Biochemist: The target is a cupin type-1 domain-containing protein from Bacteroidota.

Target sequence: MLEGDPSKEGPFTVRLQMPANYTIPPHTHPTIEHVTVIEGSAYFGMGNTLNRGAAKQLKRGGYAVLPANMAHYAFSKSRAVVQVHGMGPFAITYINPADDPRNKH

Starting nanobody sequence: QVQLVESGGGLVQAGGSLRLSCAASGFLNFNYRMRWYRQAPGKEREWVAAITSLGGTTYYADSVKGRFTISRDNAKNTVYLQMNSLKPEDTAVYYCNVRDELTSNDDYRYWGQGTQVTVSA

In silico complex, binder last:
């Protein structure tokens, strides 16, 4: 964690380490999300359904803004590091409940 | 790689209390869930309690609700299970588990080695 705490009110900055073939299924956030690729490449797509062919590649230094409440997904092919910046509380709502790991004990 | 180490188990009389700790080392993405499970001799492992990294929401199995409290110390990457009003039925090996909740991939879950809790009559 570089700044703040995404579970609390206020600005936060964190870095995700995405191993090879790491997939974040379609989801939304209540707040705007700013992403910067720090290392490797990450792939980002919009919509309620994971469509790997429609995703846009962001390489090191690549930047995108993911609007509040807009469905999106992300994945890696090889190891990547992505920096996420936004305002907390940062929540995640998965579009398909079967994709939500929080439904498991 | 994430490693989980449980501690705080021991022998206690019925009605007593223990506080278990689960220390995590290694890297976890910011969205994960820590869980406690237990396994008594000859029984299947059962879920006890959980806490989320986002929001700090807590969940409890009916058998422990009101007696056990799960909590986190983010500065220490440690999760605690405060166990009060212990009964002989709570005797088990208690395991800590963490799962990355950002990915749908099941490979990102980790288990500790367990700590023994024994509650005598």
């Amino acid at each position: 964690m570089l700044e703040g705490d995404p579970s609390k009110e206020g600005p936060f900055t964190v870095r995700l380490q995405m191993p090879a073939n790491y997939t974040i299924p379609p989801h939304t956030h209540p707040t705007i999300e700013h992403v910067t690729v720090i290392e490797g490449s990450a792939y980002f797509g919009m919509g309620n359904t994971l469509n790997r062919g429609a995703a846009k590649q962001l390489k090191r230094g690549g930047y995108a803004v993911l609007p509040a409440n807009m469905a999106h997904y992300a994945f890696s092919k090889s190891r990547a590091v992505v920096q996420v910046h936004g305002m907390g509380p940062f929540a995640i709502t998965y579009i398909n409940p079967a994709d939500d790991p929080r439904n498991k004990h | 790689q994430v490693q989980l180490v449980e501690s705080g188990g021991g022998l206690v009389q019925a009605g007593g209390s223990l506080r278990l700790s689960c220390a995590a080392s290694g890297f976890l993405n910011f969205n994960y869930r820590m869980r406690w499970y237990r396994q008594a001799p000859g029984k299947e492992r059962e879920w006890v309690a959980a806490i989320t990294s986002l929001g700090g929401t807590t969940y409890y199995a009916d058998s422990v609700k009101g007696r056990f409290t799960i909590s986190r110390d983010n500065a220490k990457n440690t999760v605690y299970l405060q166990m009060n009003s212990l009964k002989p039925e709570d005797t088990a090996v208690y395991y800590c588990n963490v799962r990355d909740e950002l990915t749908s991939n099941d490979d990102y879950r980790y288990w500790g080695q367990g700590t023994q809790v024994t509650v005598s009559a």

Structural biologist: All structures and binding outcomes here are computed predictions, not laboratory measurements.

Biochemist: Numbering each chain sequentially, what does E101L do in the binder's CDR3? The glutamate lies against target P101 and R102, and its backbone hydrogen-bonds to target Y94.

Structural biologist: Computed binding goes up, making this variant the current lead. Leucine keeps the backbone bond and the contact with target P101, though not R102. A nonpolar side chain probably suits the proline ring better than a charged one.

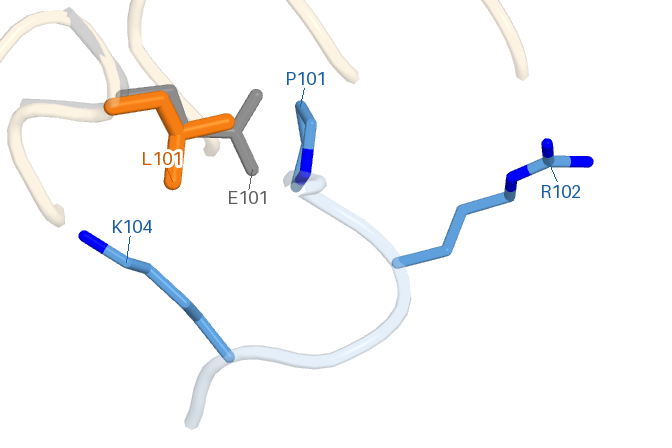
Binder edit E101L, with the old side chain gray, the new one orange, and target P101, R102 and K104 blue. These views use one predicted model apiece and draw its polar contacts as dashes; the text counts only contacts that most of the models share.

Biochemist: And N31F in CDR1, where the asparagine touches target I92?

Structural biologist: Predicted binding is improved, and the edit is kept. Phenylalanine reaches both F90 and I92 of the target, whose hydrophobic side chains likely favor a ring over a polar amide.

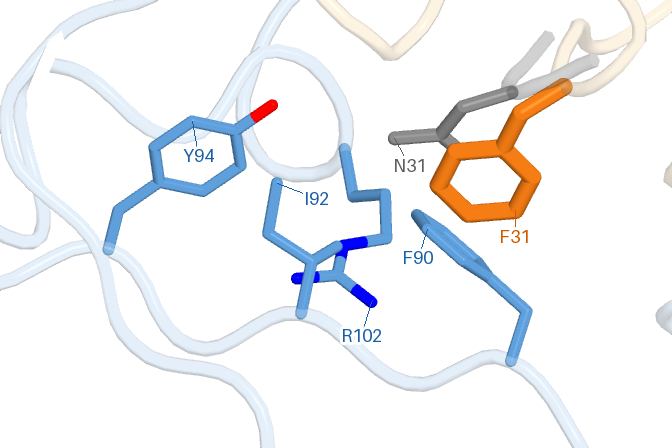
N31F beside target F90, I92, Y94 and R102.

Biochemist: Binder L102 touches target L16, with a backbone hydrogen bond to target Y94. What about L102M?

Structural biologist: It ranks about the same, so the current lead stands. Methionine keeps those contacts and adds target Y22 and I92, but the cost of ordering its flexible chain may offset the gain.

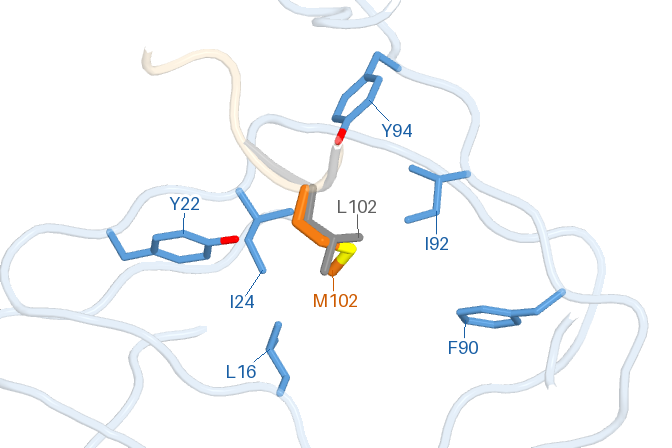
L102M among target L16, Y22, I92 and Y94.

Biochemist: R33E reverses a CDR1 charge. The arginine hydrogen-bonds to the target backbone at R102 and K104. What follows?

Structural biologist: The variant is expected to be a stronger binder and becomes the current lead. Glutamate rests against target H105 and hydrogen-bonds to it, while binder R35 gains bonds to the target backbone at P101 and K104. An acid plausibly complements this basic tail.

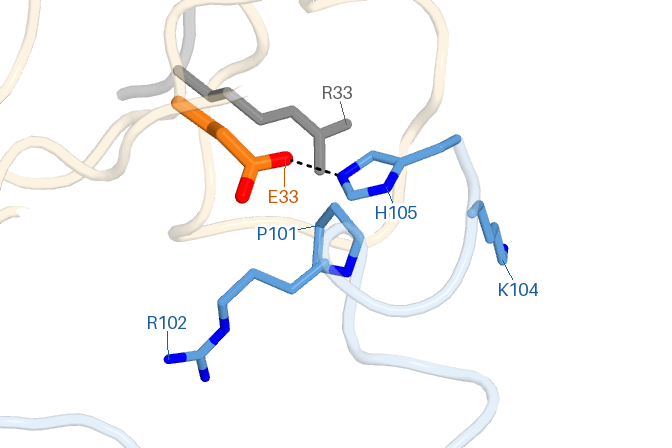
R33E near target P101, R102, K104 and H105.

Biochemist: How does Y59V/L102M/R109S fare? Binder Y59 touches target H105, L102 now meets target L16 and Y22, and R109 has no lasting contact.

Structural biologist: It ranks higher, and all three edits carry forward. V59 only grazes target H105, M102 lies against target L16 and F90, and S109 stays unengaged. Binder F31 also picks up target F90. L102M alone was neutral earlier, and the gain cannot be assigned to one edit.

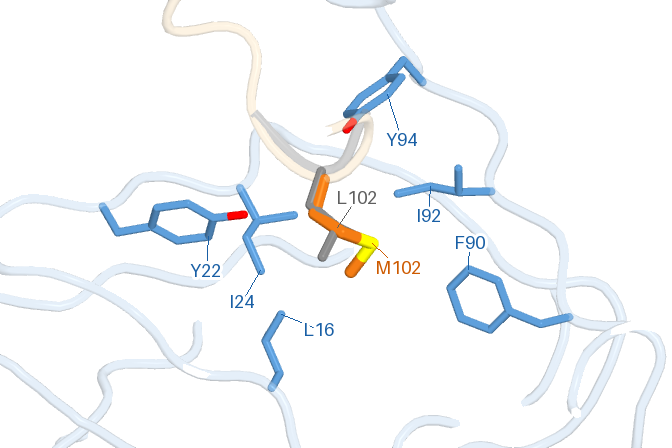
L102M with target L16, Y22, F90 and Y94.

Biochemist: What about L101M? In the current lead, this leucine sits against target P101 and R102.

Structural biologist: Computed binding goes down, so leucine stays. Methionine has the same partners, but binder F31 and M102 both lose target F90. Leucine's branched shape may seat the neighboring loops better.

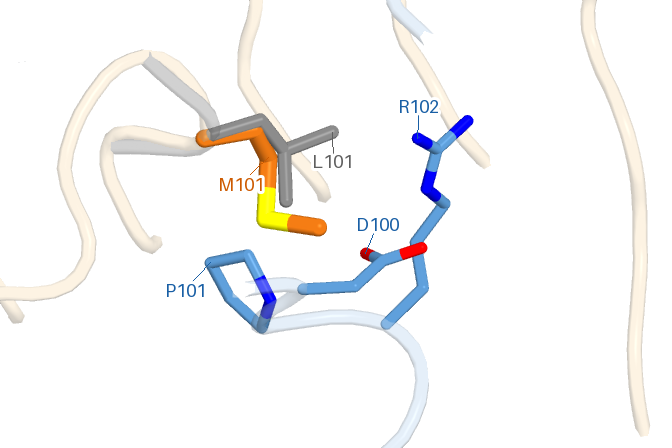
L101M beside target D100, P101 and R102.

Biochemist: Binder F27 in CDR1 leans on target Q17. Does F27Y matter?

Structural biologist: Predicted binding is essentially unchanged, and the edit is dropped. Tyrosine keeps that contact and hydrogen-bonds to the backbone of target R15, perhaps merely replacing a bond to water.

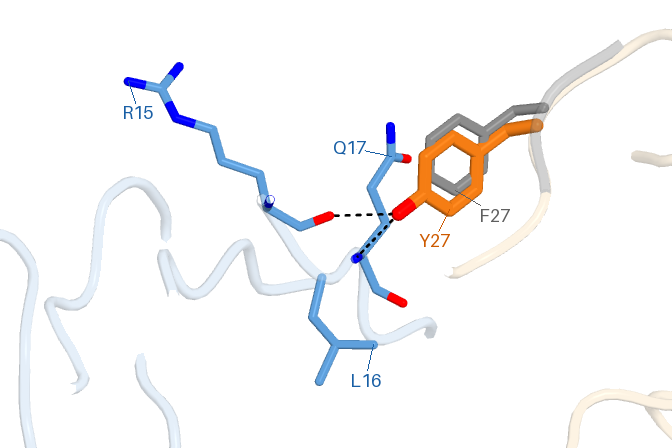
F27Y alongside target R15, L16 and Q17.

Biochemist: And R35F/G55D/S104P? Binder R35 bonds to target P101's backbone and touches H105, G55 skims target S7, and S104 meets target P25 and D99.

Structural biologist: It ranks far lower and is set aside. F35 has no stable partner, D55 still only skims target S7, and P104 keeps serine's contacts while adding a backbone bond to target K104. Losing arginine's hold on the tail may matter, but the edits are not separated.

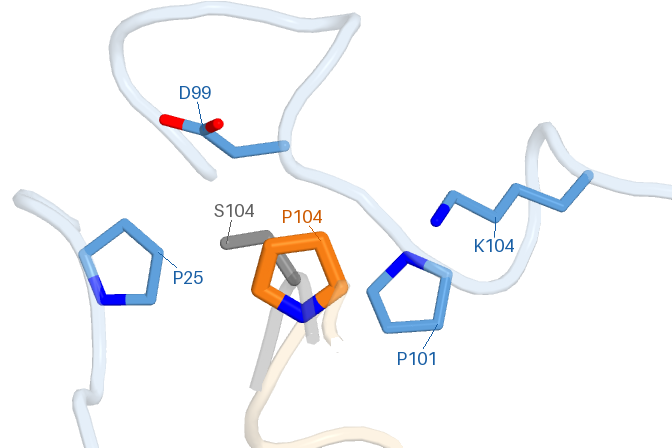
S104P among target P25, D99, P101 and K104.

Biochemist: What happens with G55Y/D100N? The CDR2 glycine hardly reaches target S7, while the CDR3 aspartate lies against target Y22 and hydrogen-bonds to it.

Structural biologist: Predicted binding is sharply reduced, so neither edit is kept. Y55 touches target S7 and P89 and bonds to F90's backbone, while N100 retains only the hydrogen bond to target Y22. Those contacts hardly explain the drop; lost glycine flexibility or aspartate charge might.

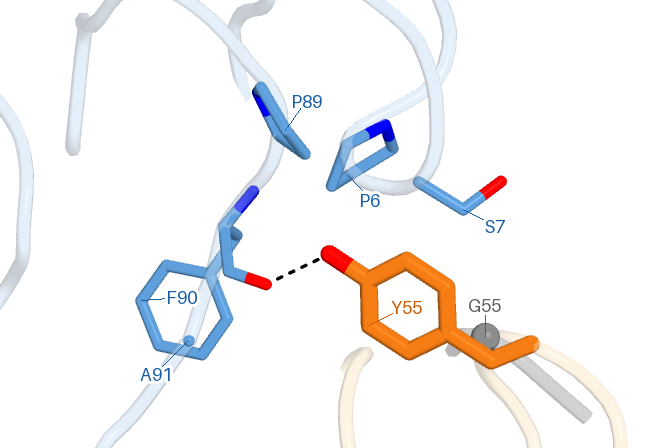
G55Y near target S7, P89 and F90.

Biochemist: Binder F30 contacts target V14 and F90, and binder L54 covers target P6, S7 and F90. What does F30Y/L54K do?

Structural biologist: Computed binding goes down steeply, and the current lead stays. Y30 shifts to target P6 and bonds to S7's backbone; K54 touches target S7 and bonds to F90's backbone. These polar contacts probably repay little of the lost hydrophobic packing, though either edit could be responsible.

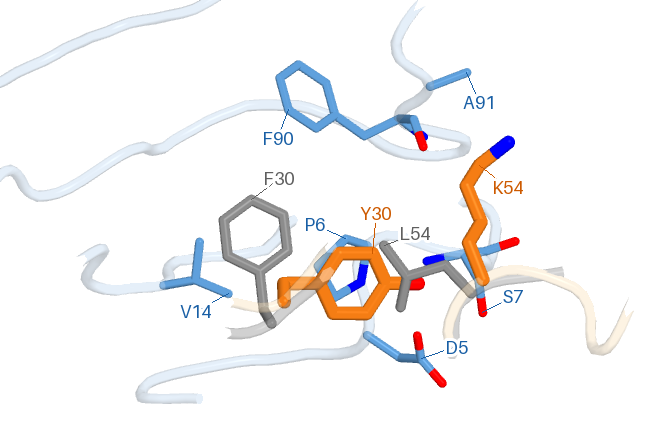
F30Y/L54K with target P6, S7, V14 and F90.

Biochemist: How about F27I/F31S/R35K? On the target, the first phenylalanine touches Q17, the second F90, I92 and R102, and the arginine P101 and H105.

Structural biologist: This is expected to be a much weaker binder and is discarded. I27 and S31 make no steady contact, K35 only brushes target K104 and H105, and binder E33 and Y37 lose H105. Shortening several contacting side chains together likely loosens the whole interface.

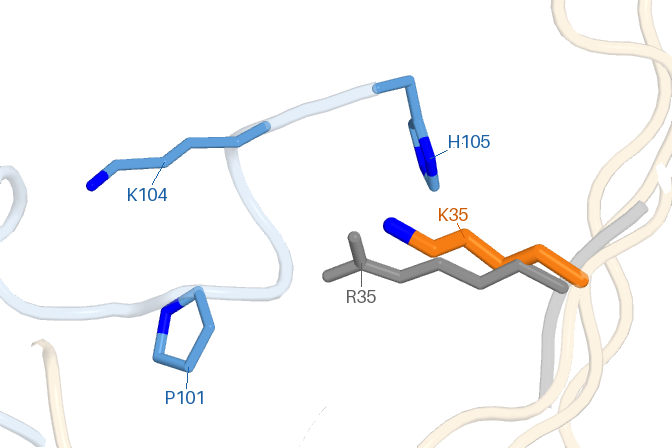
R35K near target P101, K104 and H105.

Biochemist: Binder N29 in CDR1 touches target L16 and hydrogen-bonds to Q17's backbone. What comes of N29I?

Structural biologist: It ranks far lower, so asparagine remains. The variant cannot be placed reliably on the target, leaving its contacts unknown. Isoleucine's side chain cannot hydrogen-bond, which suggests that the link to this target strand matters.

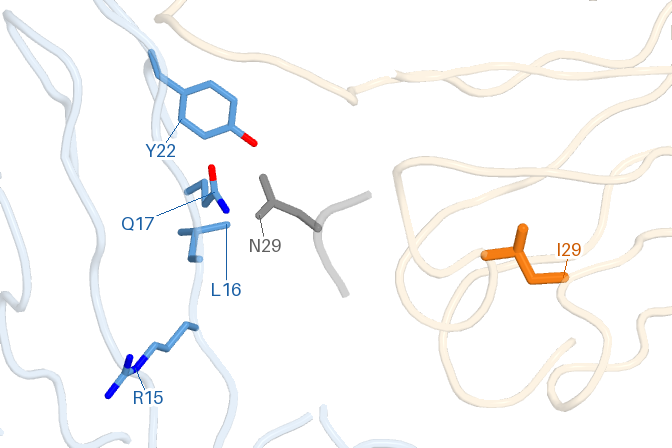
N29I overlaid on the current lead's pose, beside target R15, L16, Q17 and Y22.

Biochemist: And G55A, at the glycine that grazes target S7?

Structural biologist: Computed binding holds about level, and glycine is retained. Alanine finds no consistent partner, so a methyl group here seems tolerated without contributing.

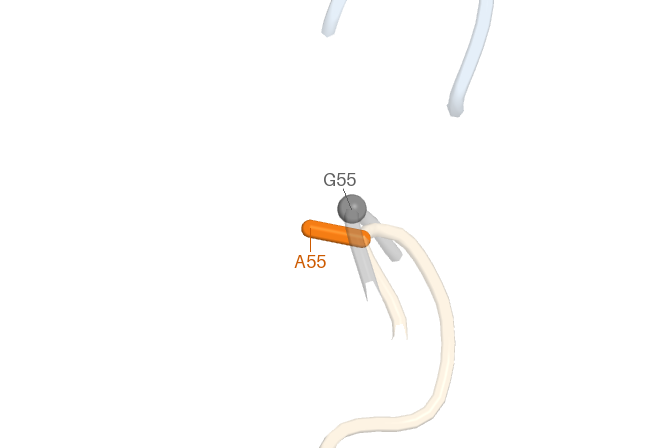
G55A, with no target residue close enough to draw.

Biochemist: What about E33A/D100N/Y108E? Binder E33 bonds to target H105, D100 bonds to target Y22, and Y108 rests on target P19 and Y22.

Structural biologist: Predicted binding is greatly reduced, and the edits are dropped. No dependable binding arrangement emerges. Disturbing contacts at target H105 and Y22 together could explain this, but each edit's share is unknown.

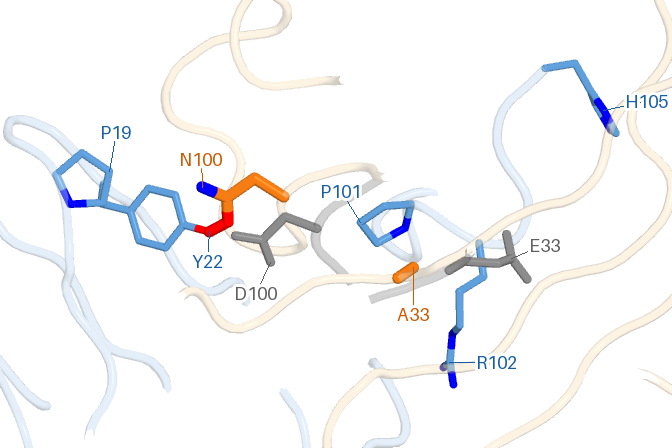
E33A/D100N with target P19, Y22 and H105.

Biochemist: How does L54V/M102F do? Binder L54 touches target P6, S7 and F90, and M102 touches target L16 and F90.

Structural biologist: Computed binding goes up, and this becomes the current lead. Valine keeps leucine's partners. F102 spans target L16, Y22, I24, F90 and I92, preserving its backbone bond to Y94, and binder N29 regains a hydrogen bond to target Y22. The ring plausibly fills this hydrophobic site better, although valine may contribute too.

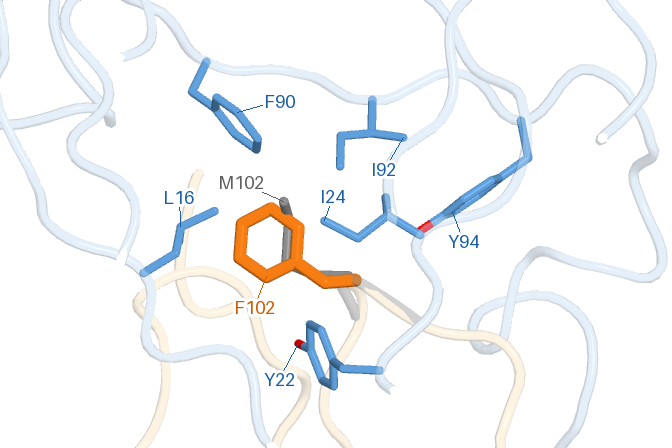
M102F among target L16, Y22, I24, F90, I92 and Y94.

Biochemist: What does D100N do alone? The aspartate still touches and hydrogen-bonds to target Y22.

Structural biologist: The variant ranks far lower, so aspartate stays. Its placement is too uncertain to read contacts from. Since asparagine is similar in size, the carboxylate probably matters, either as a hydrogen-bond acceptor or in shaping CDR3. This edit may also have hurt the earlier variants containing it.

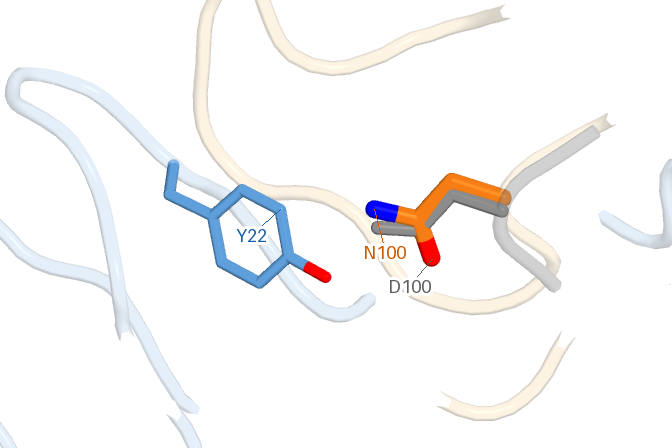
D100N overlaid on the current lead's pose, beside target Y22.

Biochemist: And L101W? The leucine lies against target P101 and R102, its backbone bonded to target Y94.

Structural biologist: A much weaker binder is expected, so leucine is kept. There is no trustworthy pose to inspect, but tryptophan is probably too bulky for this spot.

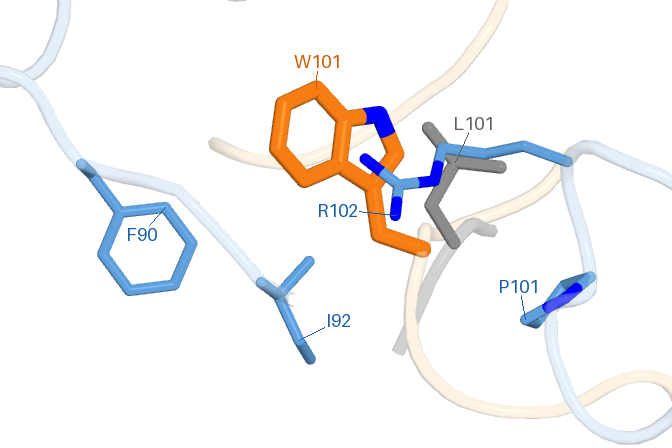
L101W near target F90, I92, P101 and R102.

Biochemist: Which design is best overall?

Structural biologist: The one carrying N31F/R33E/L54V/Y59V/E101L/L102F/R109S. It ranks far higher than the start, with a confidently predicted interface.

Final sequence: QVQLVESGGGLVQAGGSLRLSCAASGFLNFFYEMRWYRQAPGKEREWVAAITSVGGTTVYADSVKGRFTISRDNAKNTVYLQMNSLKPEDTAVYYCNVRDLFTSNDDYSYWGQGTQVTVSA

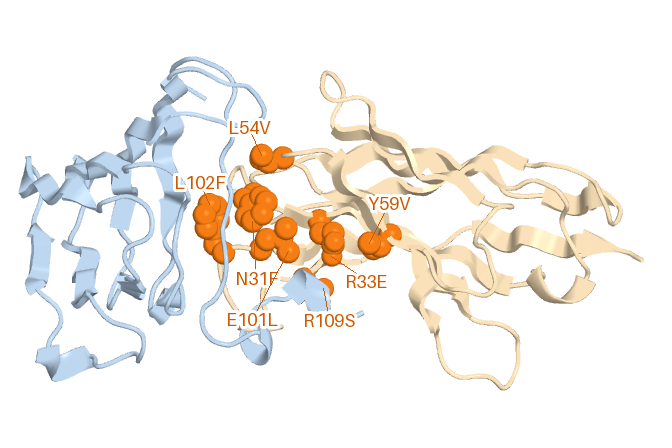
The final complex, with the target pale blue, the binder pale orange, and side chains differing from the start as orange spheres.

Biochemist: So what does this target want from a binder?

Structural biologist: The predictions favor nonpolar cover for the target surface around L16, F90 and I92: phenylalanines at binder positions 30, 31 and 102, with an aliphatic residue at 54, although F102 and V54 are only assessed together. At binder 101, they favor leucine over glutamate, methionine and tryptophan.

Around that core, they favor specific polar partners: binder N29 for target Q17's backbone, binder D100 for target Y22, and glutamate rather than arginine at binder 33, facing the basic tail. Binder R35 and Y108 also look worth keeping, though neither is edited alone.

They argue against removing the amide at binder 29, neutralizing 100, enlarging 101, or making 30 and 54 more polar together. Extra contacts alone do not reliably improve predicted binding.